# Fitting a nanobody to a BON domain's strand, helix and loop

How does a binder grip a surface that offers so much backbone and so many small side chains? This site, on a BON domain-containing protein from a Planctomycetaceae bacterium, combines an extended N-terminal segment, an alanine-rich helix and a short loop, with acidic residues scattered among them. Nonpolar patches need close cover, while any polar group that gets buried needs a partner.

Target sequence: MTQGLQMESAPRLSSHEQQAIQAASEAVLSSNSHLLNEPVFCSFRDGIIILTGRVRSFYKKQIAQTIVAEIAGVQQVVNQIEVDGSH

Starting nanobody: QVQLQESGGGLVQAGGSLRLSCAASGRNFIILIMGWYRQAPGKERELVATIPAVGDIYYADSVRGRFTIARDNAKNTVYLQMNSLNPEDTAVYYCNALVYSLVGRRIERYWGQGTQVTVSS

Co-folded model of the target and the binder:
């Protein structure tokens, strides 16, 4: 007998739950050493993460996408980060 | 997989206090949000309070100012301090966790068995 176990896979999420996942995604982005001091933002809704902001290289844009693609419940990443300047 | 175990329910007189606890156990998951729901006889289950790993604590309007949710990360345990209880708080209180499963690579929601809180007038 499984005491205390009731599980829903792919559950419906309330707006505050979606905001919490978004906040967690932002924390993962802001703590990445390659993205320090790079203004990168995300929003999460219904399995879709939209990345926005401005980074200094295409490499940093791809790091942001790779990080969020591994987050729970993400089915699609729309990467709208702008690459600003060549350094 | 995750198991949630509630404790701390019971019978209390109006104006009194109770503290509920919910311990999460298991492996291969990251807790995103923990919280409490309640269900009174004949009513739908309603959200009481949530505490996310990152972001703001949420309280239902009916409990704001009277209930406080807190977390002990070292024990993977969430607490609900319930003060100024009234008979309308009588319900089964369920612990709830929204987690990221490292094995399934997906969001999963878990519920505890529930603990009865009864507030007498």
């Amino acid at each position: 007998m499984t005491q205390g176990l009731q599980m829903e896979s792919a559950p419906r999420l309330s707006s505050h739950e979606q905001q919490a996942i978004q906040a967690a995604s932002e924390a993962v982005l802001s703590s990445n050493s390659h993205l320090l001091n790079e203004p990168v933002f995300c929003s999460f809704r219904d399995g879709i993460i939209i990345l926005t902001g401005r980074v200094r290289s295409f490499y940093k844009k791809q790091i942001a996408q790779t990080i969020v693609a591994e987050i729970a419940g993400v089915q699609q990443v729309v990467n709208q980060i702008e690459v600003d300047g060549s350094h | 997989q995750v198991q949630l175990q509630e404790s701390g329910g019971g019978l209390v007189q109006a104006g009194g206090s109770l503290r509920l606890s919910c311990a999460a156990s298991g492996r291969n998951f990251i807790i995103l949000i923990m919280g409490w729901y309640r269900q009174a006889p004949g009513k739908e289950r309603e959200l009481v309070a949530t505490i996310p790993a990152v972001g703001d604590i949420y309280y239902a309007d009916s409990v704001r100012g009277r209930f406080t949710i807190a977390r002990d990360n070292a024990k993977n345990t969430v607490y609900l301090q319930m003060n100024s209880l009234n008979p309308e708080d009588t319900a089964v209180y369920y612990c709830n966790a929204l987690v990221y499963s490292l094995v399934g690579r997906r969001i999963e929601r878990y519920w505890g068995q529930g603990t009865q809180v009864t507030v007498s007038s």

All structures and outcomes here are computed, not measured. Numbering is sequential along each chain, without an antibody scheme.

In the starting model, the nanobody's CDR3 runs alongside target residues Q6 to A10, while CDR1 and CDR2 face the helix carrying H16, E17 and A20. Every substitution is in the nanobody, and each variant is compared with the parent, the best design so far.

## I33->A

I33->A is predicted to impair binding. In the parent, this CDR1 isoleucine rests against target E17 and A20. Alanine trims it to a methyl group, and the complex no longer models reliably. Lost helix cover may matter in this sequence background.

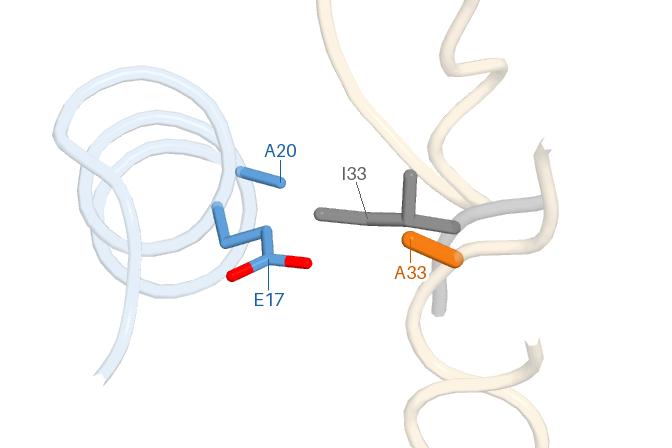
I33->A beside target E17 and A20, with the old side chain gray, the new one orange and target residues blue. Dashes in these pictures mark polar contacts in a single prediction; some don't hold up in repeat predictions, and the text doesn't count them.

## I30->R + Y100->L + E108->S + R109->H

For I30->R + Y100->L + E108->S + R109->H, the predicted effect is strongly unfavorable. Binder I30 has no regular partner, Y100 touches target A72, and E108 touches M7. Binder R109 pairs backbones with target E8, lies against P11, hydrogen-bonds to R12's backbone and forms salt bridges with E8 and E17. Shorter, mostly neutral histidine would struggle to copy that, but with four substitutions and no dependable structure, blame is uncertain.

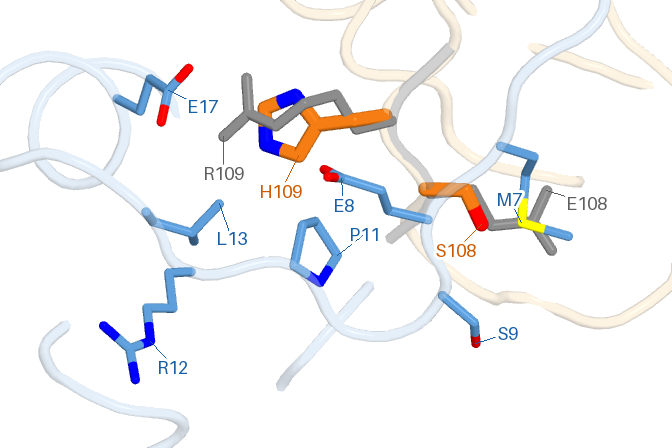
R109->H and E108->S overlaid on the parent's pose, near target M7, E8, P11 and E17.

## T50->Y

Against the parent, the T50->Y variant's predicted hold is looser. The small CDR2 threonine sits against target H16. A tyrosine ring may crowd that spot, though the variant's placement is too uncertain to show it.

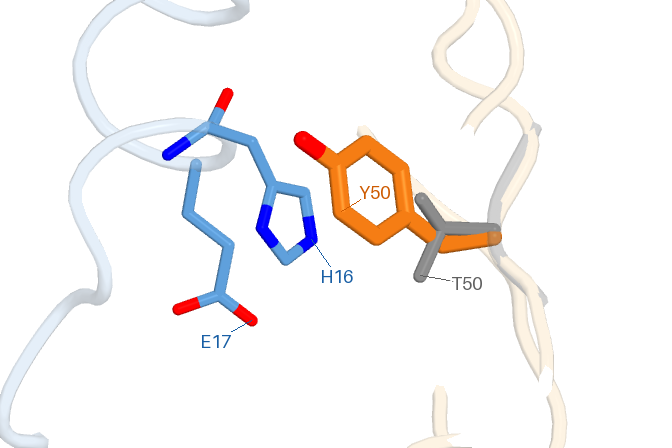
T50->Y overlaid on the parent's pose, near target H16 and E17.

## V54->N

The computed binding verdict for V54->N: worsened. This CDR2 valine covers target A23 and A24, whose methyl groups offer an amide no hydrogen bonds. That mismatch could contribute here, but no trustworthy model emerges to explain the loss.

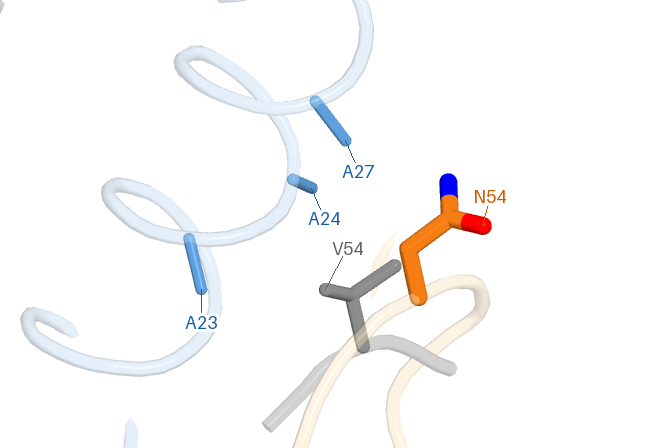
V54->N near target A23, A24 and A27.

## P52->I

P52->I is expected to weaken binding. The proline nestles against target A20 and restricts CDR2's backbone. Isoleucine is also nonpolar, yet leaves the docking unresolved, suggesting that compactness or loop shape counts here.

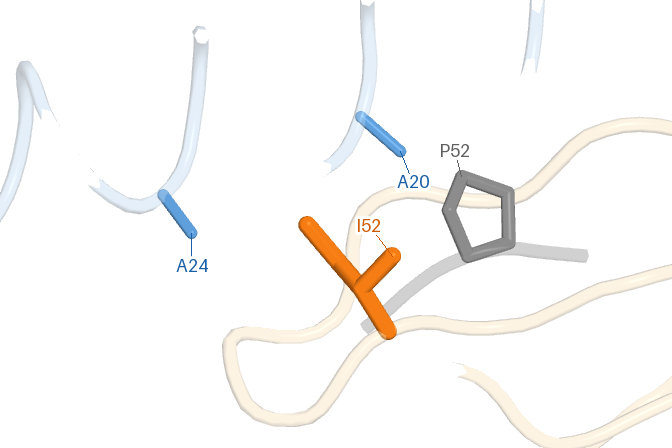
P52->I near target A20 and A24.

## D56->I + Y100->F + R105->H + E108->S

The computed call on D56->I + Y100->F + R105->H + E108->S is unfavorable. Binder D56 and R105 have no consistent partners in the parent. Y100, beside target A72, loses its hydroxyl, and serine offers less surface to target M7 than E108 does. No clear binding mode appears, so the effects cannot be separated.

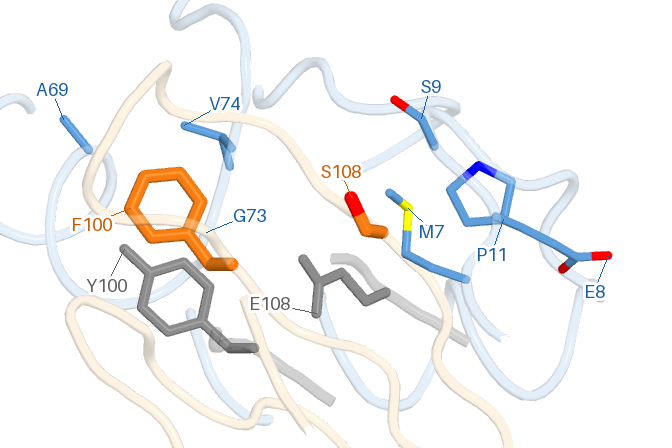
Y100->F and E108->S near target M7, S9, G73 and V74.

## V54->E + Y100->Q + I107->L

The V54->E + Y100->Q + I107->L variant has a firmer predicted hold and becomes the parent. Binder E54 still meets target A23 and A24, and Q100 still meets A72. L107 keeps the backbone hydrogen bond to A10 and the contact with G73, but leans on L13 instead of P11.

Leucine's different branching may fit this nonpolar patch better, and glutamine's amide could suit the loop's exposed backbone. Neither is tested alone.

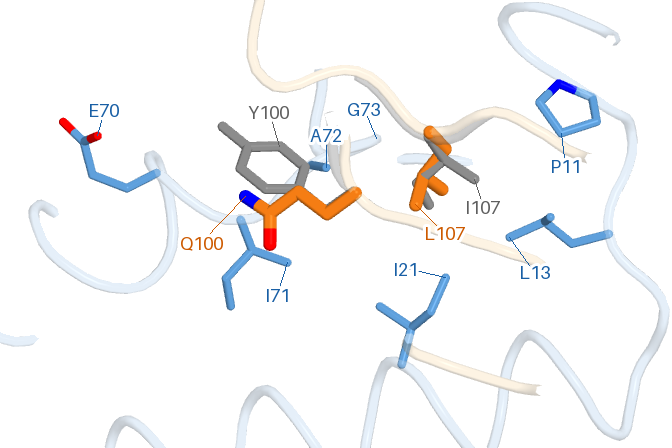
I107->L and Y100->Q among target P11, L13, A72 and G73.

## R109->N

The predicted verdict for R109->N: greatly worsened, with no reliable complex. Asparagine could in principle keep the backbone pairing with target E8, but it lacks the charge for salt bridges to E8 and E17 and the length to stretch past P11 to R12's backbone. This lone substitution makes arginine look like an anchor.

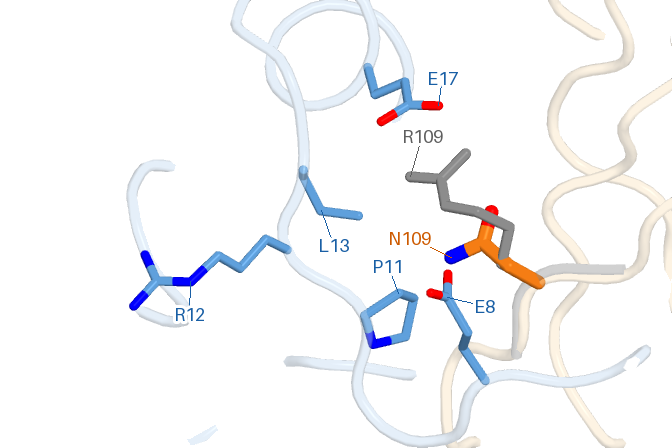
R109->N overlaid on the parent's pose, near target E8, P11, R12 and E17.

## E108->Y

E108->Y is predicted to improve binding, and it is carried forward. The glutamate touches only target M7, whereas tyrosine spreads across M7 and S9. Alternate side chains on a strand point the same way, so these two plausibly form a shelf for the ring. Removing a negative charge near an acidic segment may also help.

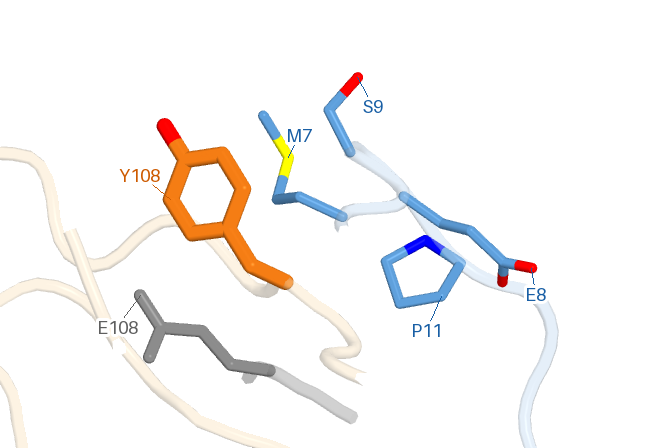
E108->Y beside target M7, E8, S9 and P11.

## Y58->W + L98->K + Y108->F + R109->I

For Y58->W + L98->K + Y108->F + R109->I, the prediction is strongly unfavorable, and the binder's position is undetermined. The variant enlarges the ring against target H16, puts a charge beside L13 and removes the hydroxyl from the ring over M7 and S9. Isoleucine also cannot make binder R109's side-chain bonds, which alone might account for the drop.

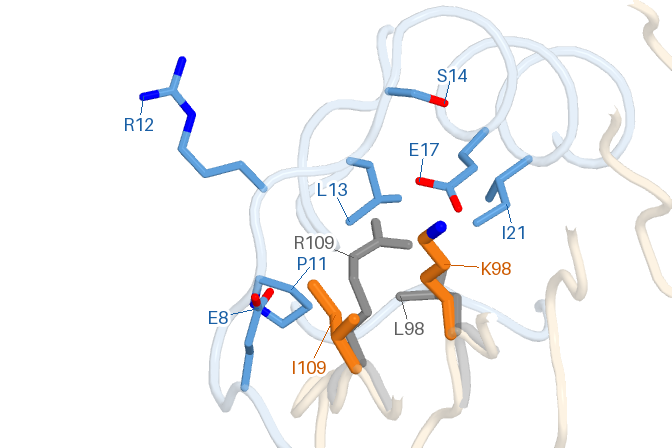
R109->I and L98->K overlaid on the parent's pose, near target E8, L13 and E17.

## P52->L + Y58->H + L98->F + Q100->H

The P52->L + Y58->H + L98->F + Q100->H variant's predicted hold is far looser. In the parent, the first three residues touch target A20, H16 and L13 respectively, and Q100 now hydrogen-bonds to the backbone of G73 and V74. A stiff histidine ring may miss those bonds, and phenylalanine may crowd L13. Both are guesses, as the complex does not settle convincingly.

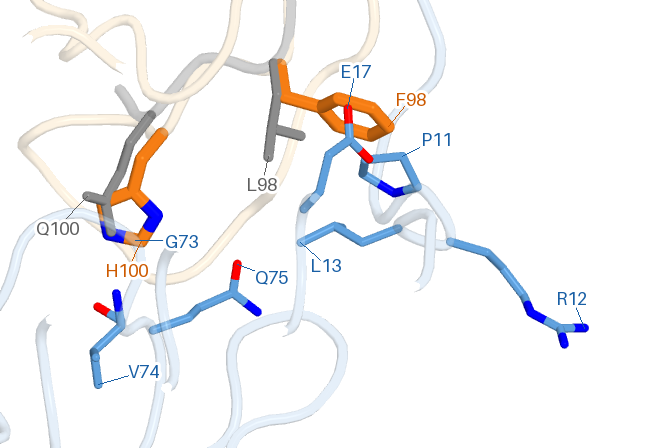
Q100->H and L98->F overlaid on the parent's pose, near target L13, G73 and V74.

## I30->R + Y108->D + R109->P + Y110->T

The computed verdict for I30->R + Y108->D + R109->P + Y110->T: much worse, with no credible arrangement. Binder I30 lies outside the stable interface, but the rest rewrite CDR3's strand. Both tyrosines touching target M7 disappear, and proline has neither arginine's charge nor a backbone NH for pairing with E8. Any of these losses could contribute.

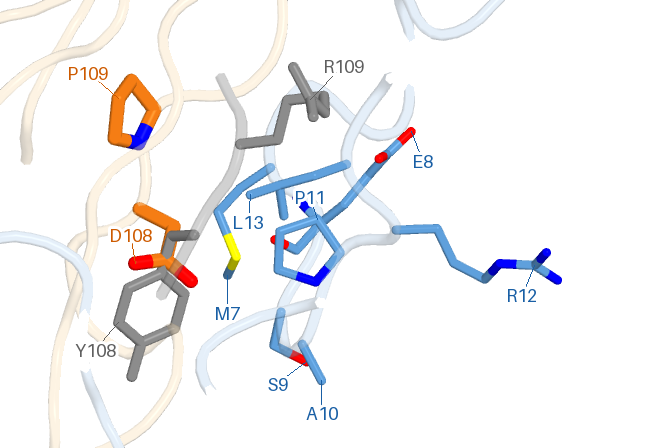
R109->P and Y108->D overlaid on the parent's pose, along target M7 to L13.

## I33->A + E54->N + G104->T + R106->K

I33->A + E54->N + G104->T + R106->K is expected to strengthen binding, and all four pass into the parent. Binder A33 keeps isoleucine's contact with target E17, which L98 now touches too. E54 has by now lost steady contact, and N54 only grazes A20. Position 104 stays clear of the target, while K106 rests on Q75, which arginine merely brushed.

These modest changes do not clearly explain the gain. A33 and N54 each fare worse alone in the starting design, so their effects may depend on context, or the other substitutions may outweigh them.

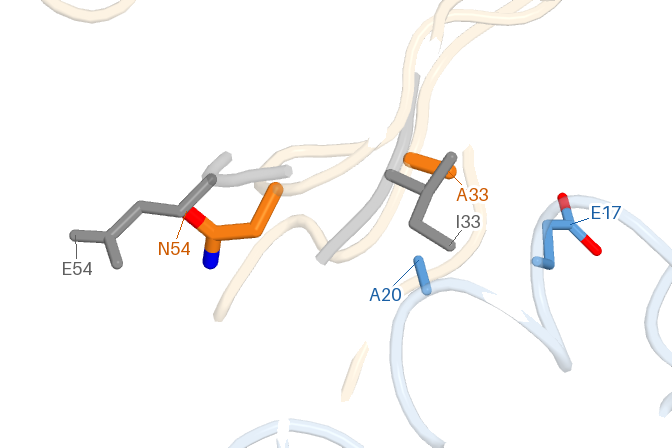
I33->A and E54->N near target E17 and A20.

## N96->Y

The computed call on N96->Y is unfavorable. The asparagine at the base of CDR3 only skims target E17, and tyrosine reaches it with a hydrogen bond. The contacts leave the loss unexplained, although E17 already has binder R109 as a partner and may have little room for another.

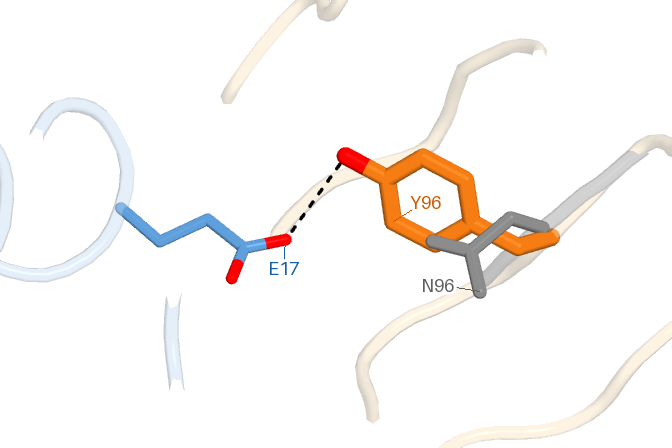
N96->Y beside target E17.

## T50->V + L98->I + Y110->K

Against the parent, T50->V + L98->I + Y110->K has a much looser predicted hold. Binder V50 presses on target E17, which threonine only grazed, and I98 adds I21 to leucine's contacts. K110, however, leaves M7.

The nanobody shifts. Its I30, L32 and Y37 gain partners, but A33 leaves target E17, K106 leaves Q75, and L107 loses its backbone bond to A10. The new contacts apparently cannot compensate for a disturbed CDR3.

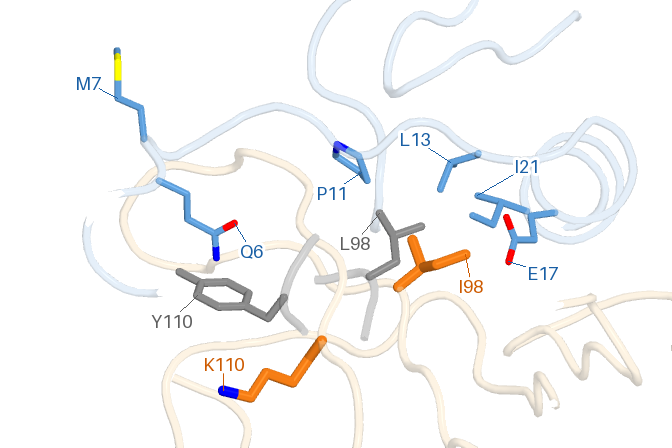
L98->I and Y110->K near target M7, L13, E17 and I21.

## P52->F + K106->T + R109->K

The predicted verdict for P52->F + K106->T + R109->K: greatly worsened. The binder moves, with F52 spreading from target A20 onto H16, Q19 and A23, and T106 meeting Q6 instead of Q75. Binder L32 trades the loop's A72 and G73 for the helix's I21 and A24.

K109 keeps the E17 salt bridge but loses arginine's contacts with E8, P11 and R12. Charge alone may be insufficient, though the larger ring at 52 could also drive the shift.

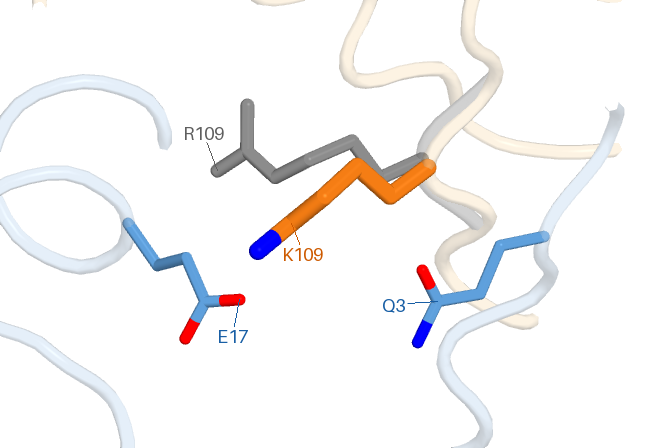
R109->K with target Q3 and E17, the parent nanobody overlaid on the variant's pose.

## R105->T + Y108->F + R109->N

R105->T + Y108->F + R109->N is predicted to impair binding severely, and no dependable structure results. Binder R105 now hydrogen-bonds to the backbone of target A69, I71 and V74, around a helix end that threonine is likely too short to reach. R109->N is already costly alone in an earlier parent, so little can be concluded about R105->T or Y108->F.

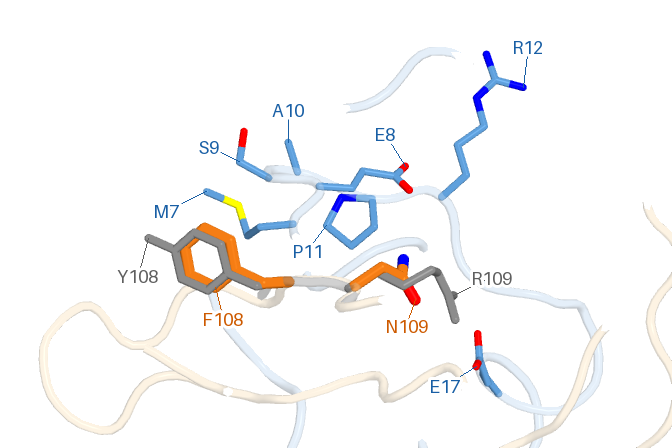
R109->N and Y108->F overlaid on the parent's pose, near target M7, E8, S9 and E17.

## The resulting design

The best design carries I33->A + V54->N + Y100->Q + G104->T + R106->K + I107->L + E108->Y. Its interface is confidently modelled, and its predicted binding is far better than the starting nanobody's.

Final sequence: QVQLQESGGGLVQAGGSLRLSCAASGRNFIILAMGWYRQAPGKERELVATIPANGDIYYADSVRGRFTIARDNAKNTVYLQMNSLNPEDTAVYYCNALVQSLVTRKLYRYWGQGTQVTVSS

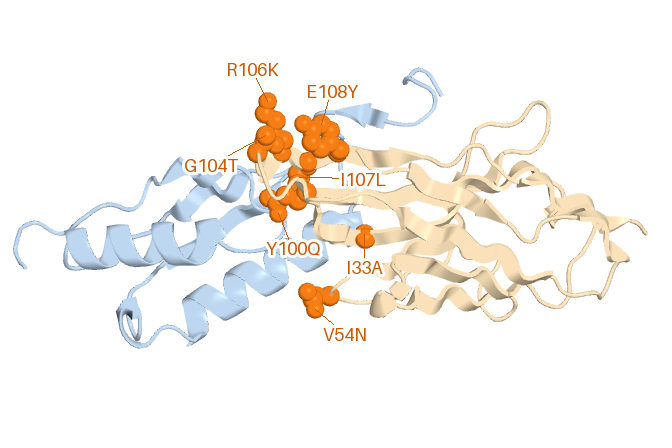
The final complex, with the target pale blue, the nanobody pale orange and side chains that differ from the start as orange spheres.

## What this target wants from a binder

The predictions favor a CDR3 that pairs backbones with the target's N-terminal segment: binder 107 with A10, 109 with E8, and the adjoining framework W111 with Q6. Arginine at 109 is the clearest preference, linking target E8, P11, R12 and E17. Every variant replacing it fares far worse. Tyrosine at 108, over M7 and S9, is the only gain traced to one substitution, and binder Y110 also covers M7.

At the target's loop, the favored design offers long hydrogen-bond donors, Q100 and R105, to exposed backbone, with L32, K106 and L107 nestled alongside. On the helix side it keeps compact T50 and P52, aromatic Y58 against target H16, and L98 against L13 and E17. Preferences at binder 33 and 54 remain unsettled.

The predictions discourage extra bulk at binder 50, 52 and 96, and any new contact that comes at the cost of CDR3's backbone pairing.